# Mutating a minibinder against MoaE

The target is molybdenum cofactor biosynthesis protein MoaE.

Target sequence: MLKTKENHVKSGIYKKGEVDLGSIIKAIKEKPNILKAGSIHTFTGIVRNSSMDGKPVVSMKIDAYDDLANKSIEKICKELKKEAGIIDVMIAHLKGDFDLSDDLVYVVVASAHKKEGFDTVSKAVEMYKKEIAVWKREDFIDGTSEWIH

Starting minibinder: MTFQELKYLFMFIGRMEGLNPNPDDEEVEELLKEYTAERNEKGSIVLTYKKTGKKHIFTPDAIKFANKLFQ

Computed backbone of the complex, before any changes:
Amino acid sequence: MLKTKENHVKSGIYKKGEVDLGSIIKAIKEKPNILKAGSIHTFTGIVRNSSMDGKPVVSMKIDAYDDLANKSIEKICKELKKEAGIIDVMIAHLKGDFDLSDDLVYVVVASAHKKEGFDTVSKAVEMYKKEIAVWKREDFIDGTSEWIH
Amino acid sequence: MTFQELKYLFMFIGRMEGLNPNPDDEEVEELLKEYTAERNEKGSIVLTYKKTGKKHIFTPDAIKFANKLFQ
């Protein structure tokens, strides 16, 4: 990370390793509007060792149409920042090759009070999963792969 | 399941596996000679590579996403 007066971490699609939760929280806290916030709420998506159907997962690959995904992420964050008491919303979704327990996505919400922050994190998770141009390939031990969105 | 649905699924495979991510119809027709394609009871499309038996399973949400993305 460059040592500058401003942190330029933004919402969007990143390769695995380009961003972490700490850098996102730092970016939010460096903005002047953080003075209005009373809490920060986060969701970190990670690789489970099982699929939704209970099949054992050994690895995952994630890809994105970056331009489309970035536009959707920007739209989601912009809309959610209009919610009462919401100070900032950032979403960083990772792409690449993942092992079990690796981080896949960070959602971070700064809010004036805790209730709207929890509610907005939940909304953000629902929206990004549905709307951004990201897909995942879960790999199983038998060589079968399952493609999910 | 339609030819167009299968084409979109091969676009995902191509992109993810470093192959052609934008096959034309002729390339898709050749690919379909190498795979069996079926829809299972859950609505997933299962592409099985004939030579090895390796399966690519596309969930209904992945299929819907592909259709929305490429149409």
């Amino acid at each position: 990370m460059l040592k500058t007066k401003e942190n330029h971490v933004k919402s969007g699609i990143y390769k695995k390793g380009e961003v972490d939760l700490g850098s996102i929280i730092k970016a939010i806290k460096e903005k002047p509007n953080i003075l209005k916030a009373g809490s920060i709420h986060t969701f970190t998506g990670i690789v489970r060792n099982s699929s939704m159907d209970g099949k054992p997962v050994v690895s995952m690959k994630i890809d994105a149409y970056d331009d489309l995904a970035n536009k959707s992420i920007e739209k989601i964050c912009k809309e959610l920042k209009k919610e009462a008491g919401i100070i900032d919303v950032m979403i960083a979704h990772l792409k690449g090759d993942f092992d079990l327990s690796d981080d896949l996505v960070y959602v971070v919400v700064a809010s004036a009070h805790k209730k709207e922050g929890f509610d907005t994190v939940s909304k953000a998770v629902e929206m990004y999963k549905k709307e951004i141009a990201v897909w995942k390939r879960e790999d199983f031990i038998d060589g079968t792969s399952e493609w999910i969105h | 399941m339609t030819f167009q649905e299968l084409k979109y699924l091969f676009m995902f495979i191509g992109r993810m596996e470093g192959l052609n991510p934008n096959p034309d119809d002729e390339e898709v027709e050749e690919l379909l000679k190498e795979y069996t394609a079926e829809r299972n009871e859950k609505g997933s499309i299962v592409l099985t590579y004939k030579k090895t038996g390796k399966k690519h399973i596309f969930t209904p949400d992945a299929i819907k996403f592909a259709n929305k993305l490429f149409q």

The structures and binding outcomes here are all predictions, with no affinity measurements behind them.

## Strand 3 and its neighbors

Round 1 made H56D in the binder's strand 3, where the histidine had packed against target W147 and hydrogen-bonded to it. Predicted affinity rose, and the mutant became the current lead. Aspartate kept the hydrogen bond without the packing, while binder K54 gained a hydrogen bond to target S145. A short, acidic side chain may have helped position that lysine.

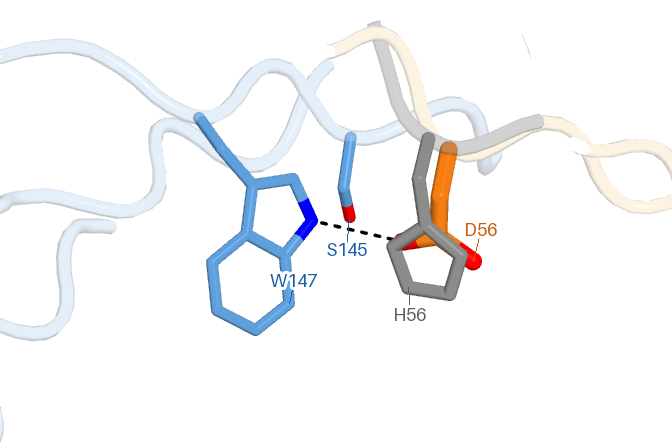
H56D beside target S145 and W147, with the old side chain in gray, the new one in orange and target residues in blue. Each close-up shows one of several predicted models, with close polar atoms joined by dashes; the text follows the consensus of the predictions, so the two can differ.

Round 2 combined K42E/F58I/A62S. Binder K42, in a loop, had formed a salt bridge with target D53; F58, in strand 3, had rested on target W147; and A62, in helix 3, had touched target I148. Predicted affinity fell sharply, so the lead was kept. E42 made no steady contact, I58 still met W147, and S62 hydrogen-bonded to target W135 and the backbone of W147, I148 and H149. Those bonds may not have repaid the cost of burying a hydroxyl, but the charge reversal or the lost aromatic ring could also have been responsible.

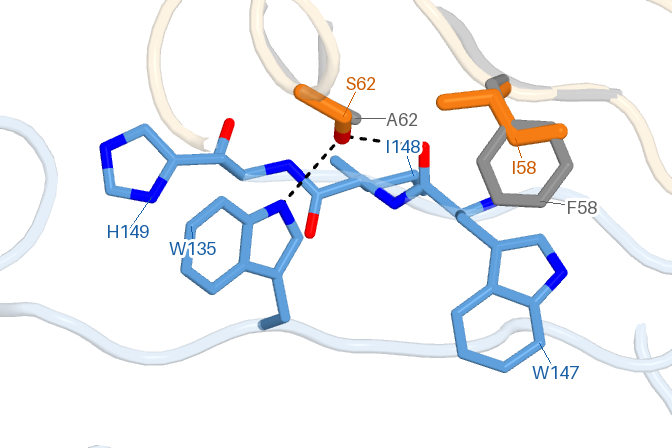
A62S and F58I with target W135, W147, I148 and H149.

## The helices around target W135

Round 3 tried F12L/K42L/F65Y. Besides the K42 salt bridge, this involved binder F12 in helix 1, which had lain against target W135 and W147, and F65 in helix 3, which had covered target A133, V134, W135 and H149. Predicted affinity held steady, and the mutations were dropped. L12 retained both tryptophans, L42 lost the bridge, and the new tyrosine hydrogen-bonded to the backbone of target E131 and A133. Binder L69 shifted onto target L68 and W135, while binder R15 and M16 left W135. Gains and losses may have cancelled.

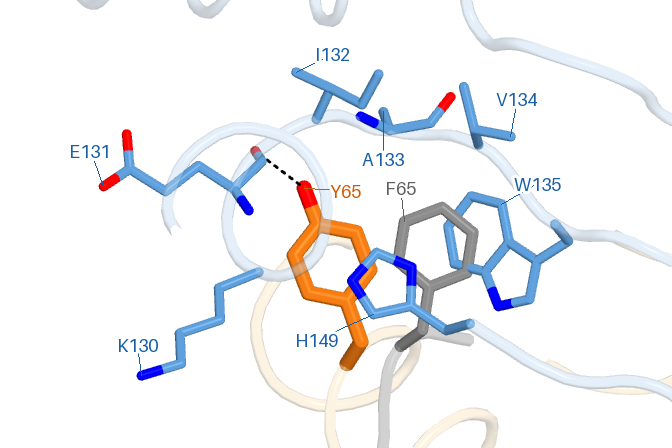
F65Y with the target stretch from K130 to W135, and H149.

In round 4, L69Y replaced a helix 3 leucine that had leaned on target Y65. Predicted affinity fell, leaving the lead unchanged. The tyrosine touched both Y65 and L68 of the target, so the contacts did not explain the decline.

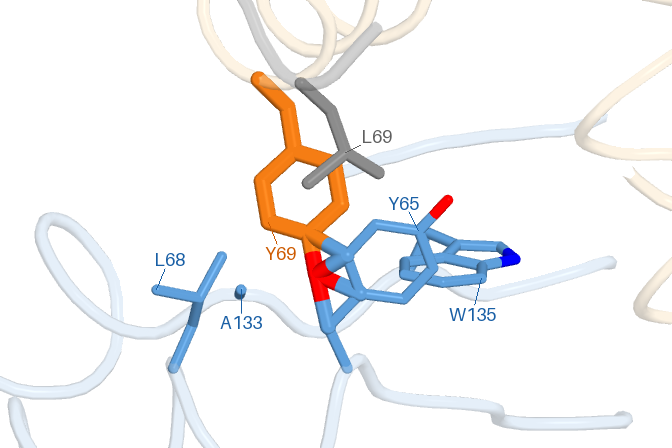
L69Y near target Y65, L68, A133 and W135.

Round 5 tested F65L alone, removing the binder ring that had spanned target A133, V134, W135 and H149. Predicted affinity rose, making this the current lead. Leucine touched only W135 and H149; binder L69 reached W135, and binder F70 lost target Y65. The smaller side chain perhaps let helix 3 sit more comfortably against the tryptophan.

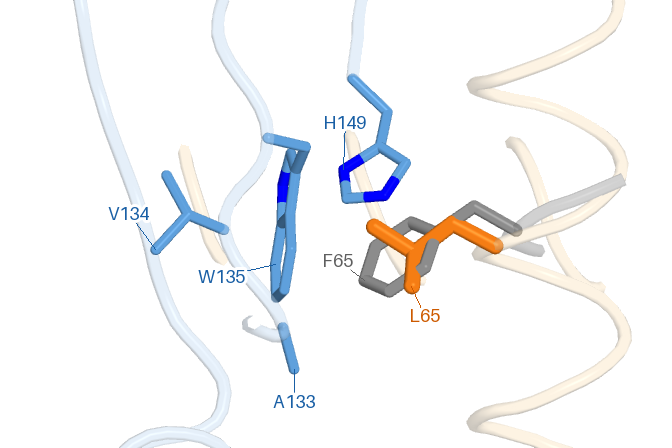
F65L with target A133, V134, W135 and H149.

Round 6 introduced E5T in helix 1, at a position with no lasting target contact. Predicted affinity was essentially unchanged, and E5 stayed. Threonine made no steady contact either, consistent with a site outside the interface.

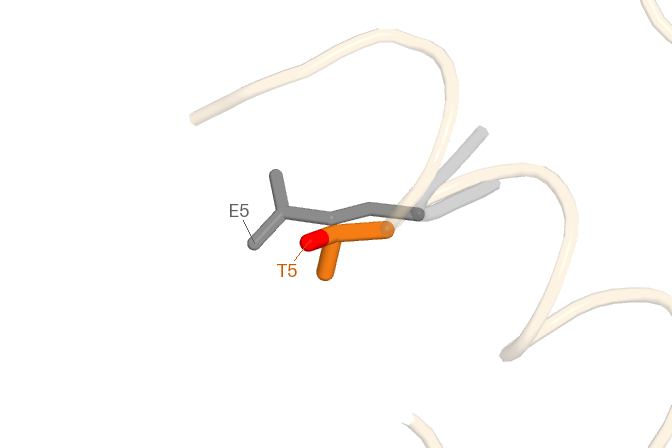
E5T, with no target residue close enough to be drawn.

## Contacts with target W147 and D63

Round 7 applied D56H to the binder aspartate that had been hydrogen-bonded to target W147. Predicted affinity dropped, and D56 was retained. Histidine kept the bond and restored packing on W147, but binder K54 lost its hydrogen bond to target S145. This mirrored round 1, suggesting that the polar arrangement along the strand mattered more than the ring's packing.

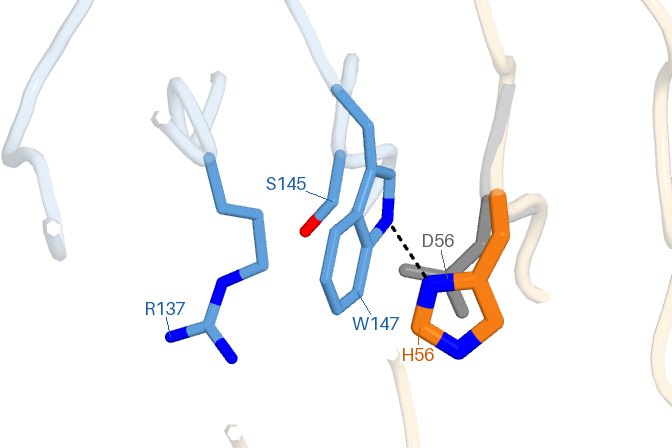
D56H with target R137, S145 and W147.

Round 8 made R15H/K42A/L65I. Binder R15, in helix 1, had formed a salt bridge with target D63, hydrogen-bonded to the A64 backbone and touched W135. Binder K42 had paired with target D53, and L65 had met target W135 and H149. A large fall in predicted affinity followed, and the lead stood. H15 hydrogen-bonded to D63 and touched target Y65, but lost the salt bridge and backbone bond. A42 made no steady contact, while I65 kept the leucine's partners. Losing arginine's reach and charge was a plausible cause, though it was not isolated.

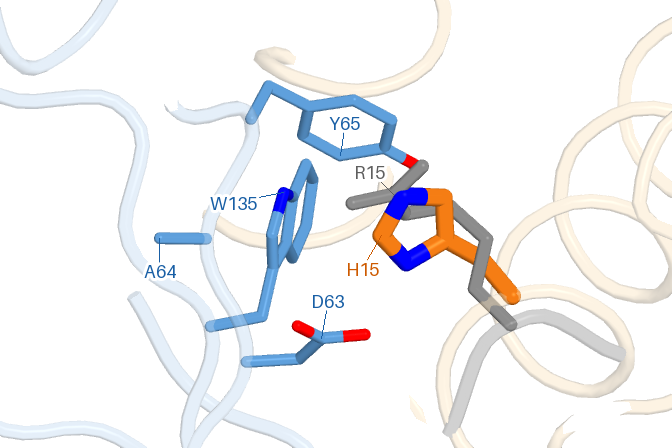
R15H with target D63, A64, Y65 and W135.

Round 9 brought together F12I/I13K/A62M. In the binder's helix 1, F12 had contacted target W135 and W147, and I13 had contacted W147; in helix 3, A62 had touched target I148. Predicted affinity rose, and all three mutations entered the current lead. I12 and K13 kept their predecessors' partners, while M62 extended to both tryptophans as well as I148. Binder E17 and D56 also came to rest on W147. Methionine may have filled space that alanine left open, but the gain belonged to the combination.

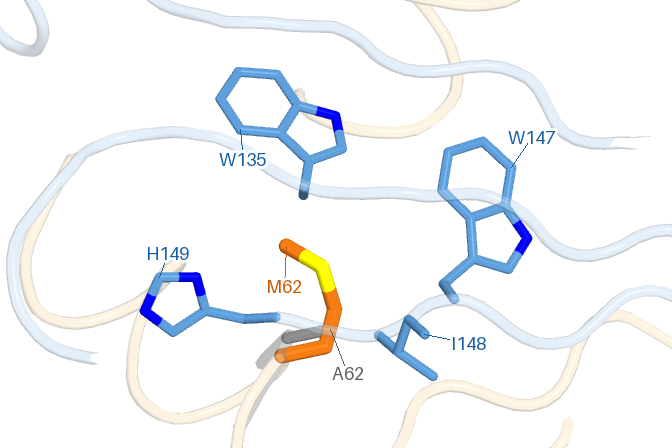
A62M with target W135, W147, I148 and H149.

Round 10 tested R15E/K42L/I57V. Binder R15 and K42 had been paired with target D63 and D53. I57, in strand 3, had packed on target T144 and E146 and made backbone hydrogen bonds with S145 and W147. Predicted affinity fell, and the set was discarded. E15 put a negative charge beside D63, L42 lost its bridge, and V57 kept the backbone bonds but no longer reached T144. Repulsion at D63 was a likely contributor, especially as K42L had been part of a neutral combination in round 3.

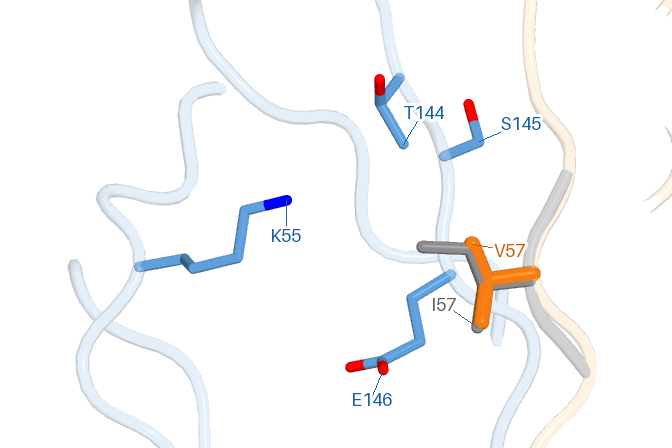
I57V with target K55, T144, S145 and E146.

## Around the target's C-terminal strand

Round 11 made D61E in helix 3, where the aspartate had only grazed target H149. Predicted affinity hardly moved, so D61 remained. Glutamate was just as marginal a contact, apparently gaining nothing from its extra length.

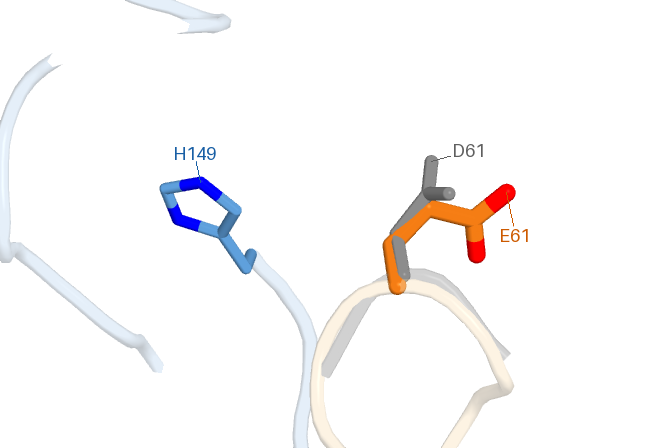
D61E near target H149.

In round 12, K13N shortened the binder side chain lying against target W147. The result was lower predicted affinity, and lysine was kept. Asparagine still touched W147, but binder E17 lost that contact, M16 lost target R137, and F70 lost target Y65. A short amide may have supported helix 1 less well than lysine's long chain, which can lie along an aromatic ring.

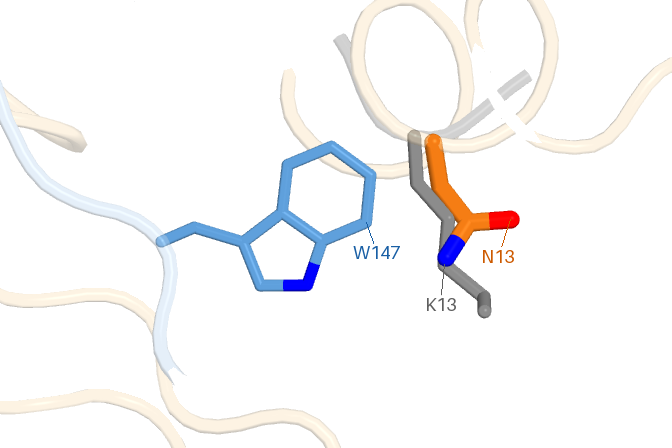
K13N against target W147.

Round 13 tried D56L, replacing the aspartate that had both hydrogen-bonded to and packed on target W147. Predicted affinity declined, and the lead carried on unchanged. Leucine only brushed target S145 and W147, and binder K54 traded its hydrogen bond to S145 for packing on target G143. As with histidine, the decline accompanied loss of the K54 bond, supporting the idea that aspartate organized this spot.

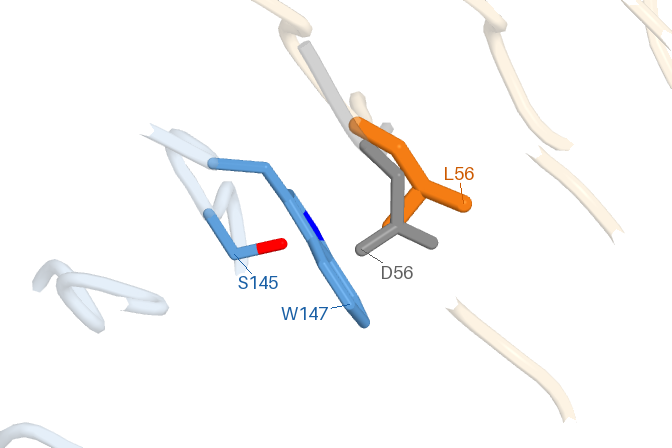
D56L with target S145 and W147.

## Helices 1 and 3 against the target's aromatic residues

Round 14 applied I12L to the binder residue touching target W135 and W147. Predicted affinity stayed level, and I12 was retained. Leucine gave up W147, reached target Y65 and made a backbone hydrogen bond to W135, while binder M16 gained target W135 and K136. The site seemed to accept differently shaped hydrophobic side chains.

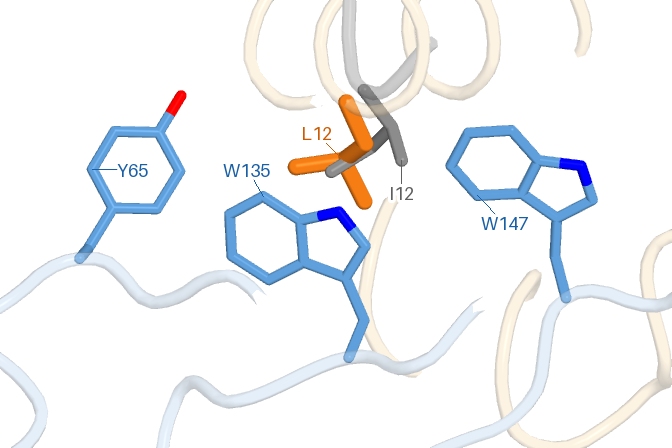
I12L with target Y65, W135 and W147.

Round 15 made K13R, again at the lysine resting on target W147. No appreciable change in predicted affinity resulted, so K13 stayed. Arginine kept the contact, although binder D56 stopped packing on W147. Set against asparagine, this suggested that either long, basic side chain would serve.

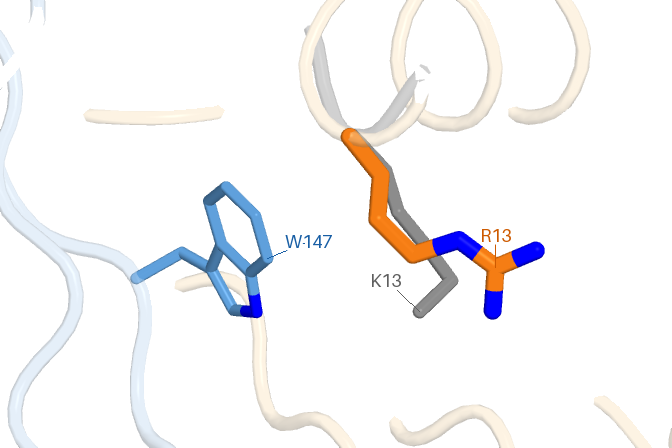
K13R against target W147.

Round 16 combined E17D/F58H/L69E. Binder E17, in helix 1, had formed a salt bridge with target R137 and touched W147; F58 had packed on W147; and L69 had lain on target Y65 and W135. Predicted affinity fell steeply, and none of the mutations was kept. D17 preserved the bridge but lost W147, H58 still met W147, and E69 left both aromatic partners for target A133. Binder R15 lost W135 and came near the like-charged target K95. Thinner hydrophobic cover over the aromatic residues probably hurt, though no single mutation could be blamed.

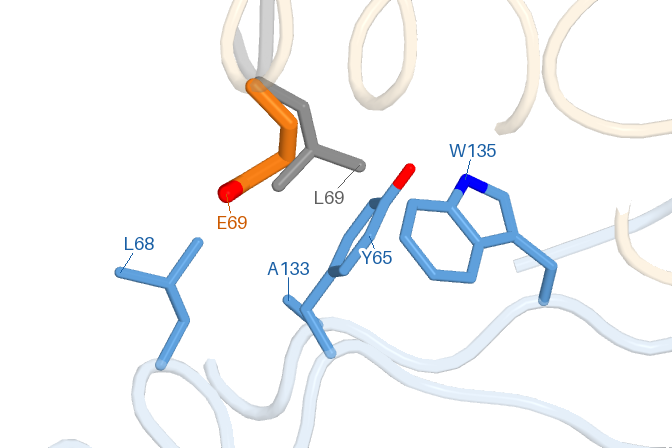
L69E with target Y65, L68, A133 and W135.

Round 17 tested R15E/K42Q/M62A. Binder R15 had engaged target D63, A64, Y65 and W135, K42 had paired with target D53, and M62 had packed on target W135, W147 and I148. Predicted affinity dropped far below that of the lead, which was retained. E15 again faced D63 with a like charge, and Q42 made no steady contact. A62 gained a backbone hydrogen bond to W135 but packed only on I148. The fall exceeded that of round 10, which also carried R15E, hinting that methionine mattered, although the other mutations differed too.

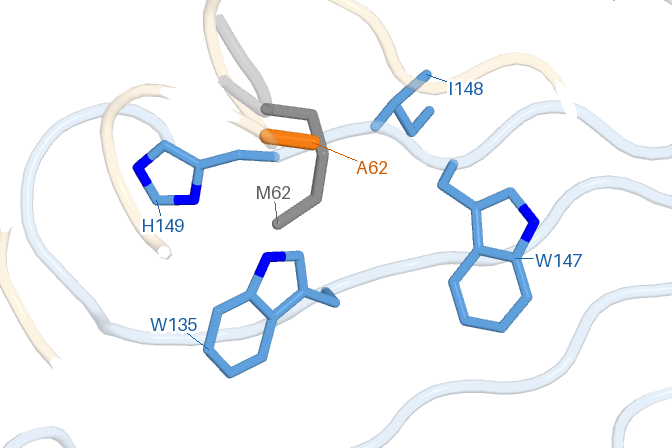
M62A with target W135, W147, I148 and H149.

## What the predictions favor for MoaE

The best design was the lead from round 9, carrying F12I/I13K/H56D/A62M/F65L. It ranked far above the start in predicted affinity, and its interface was modelled with confidence.

Final sequence: MTFQELKYLFMIKGRMEGLNPNPDDEEVEELLKEYTAERNEKGSIVLTYKKTGKKDIFTPDMIKLANKLFQ

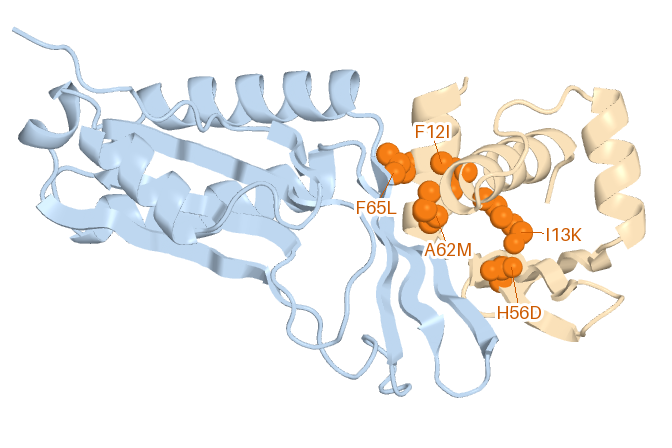
The final complex, with the target in pale blue, the binder in pale orange and side chains that differ from the start as orange spheres.

The predictions favored a binder that paired its strand 3 with target S145 to W147, through the backbone of binder K55, I57 and T59, and surrounded target W135 and W147 with hydrophobic side chains. Single mutations supported aspartate at binder position 56, leucine over phenylalanine at 65, leucine over tyrosine at 69, lysine or arginine at 13, and isoleucine or leucine at 12.

Less direct evidence, from combined mutations, favored methionine at 62, phenylalanine at 58 and arginine at 15, opposite target D63. Binder M16 and the salt bridge from E17 to target R137 were also part of the final interface, though neither was tested alone. The K42 bridge appeared less essential, and the changes tried at 5 and 61 made little difference.

The predictions argued against histidine or leucine at binder position 56 and asparagine at 13, and more tentatively against an acid at 15 or polar replacements at 58, 62 and 69. Extra contacts alone did not reliably raise predicted affinity.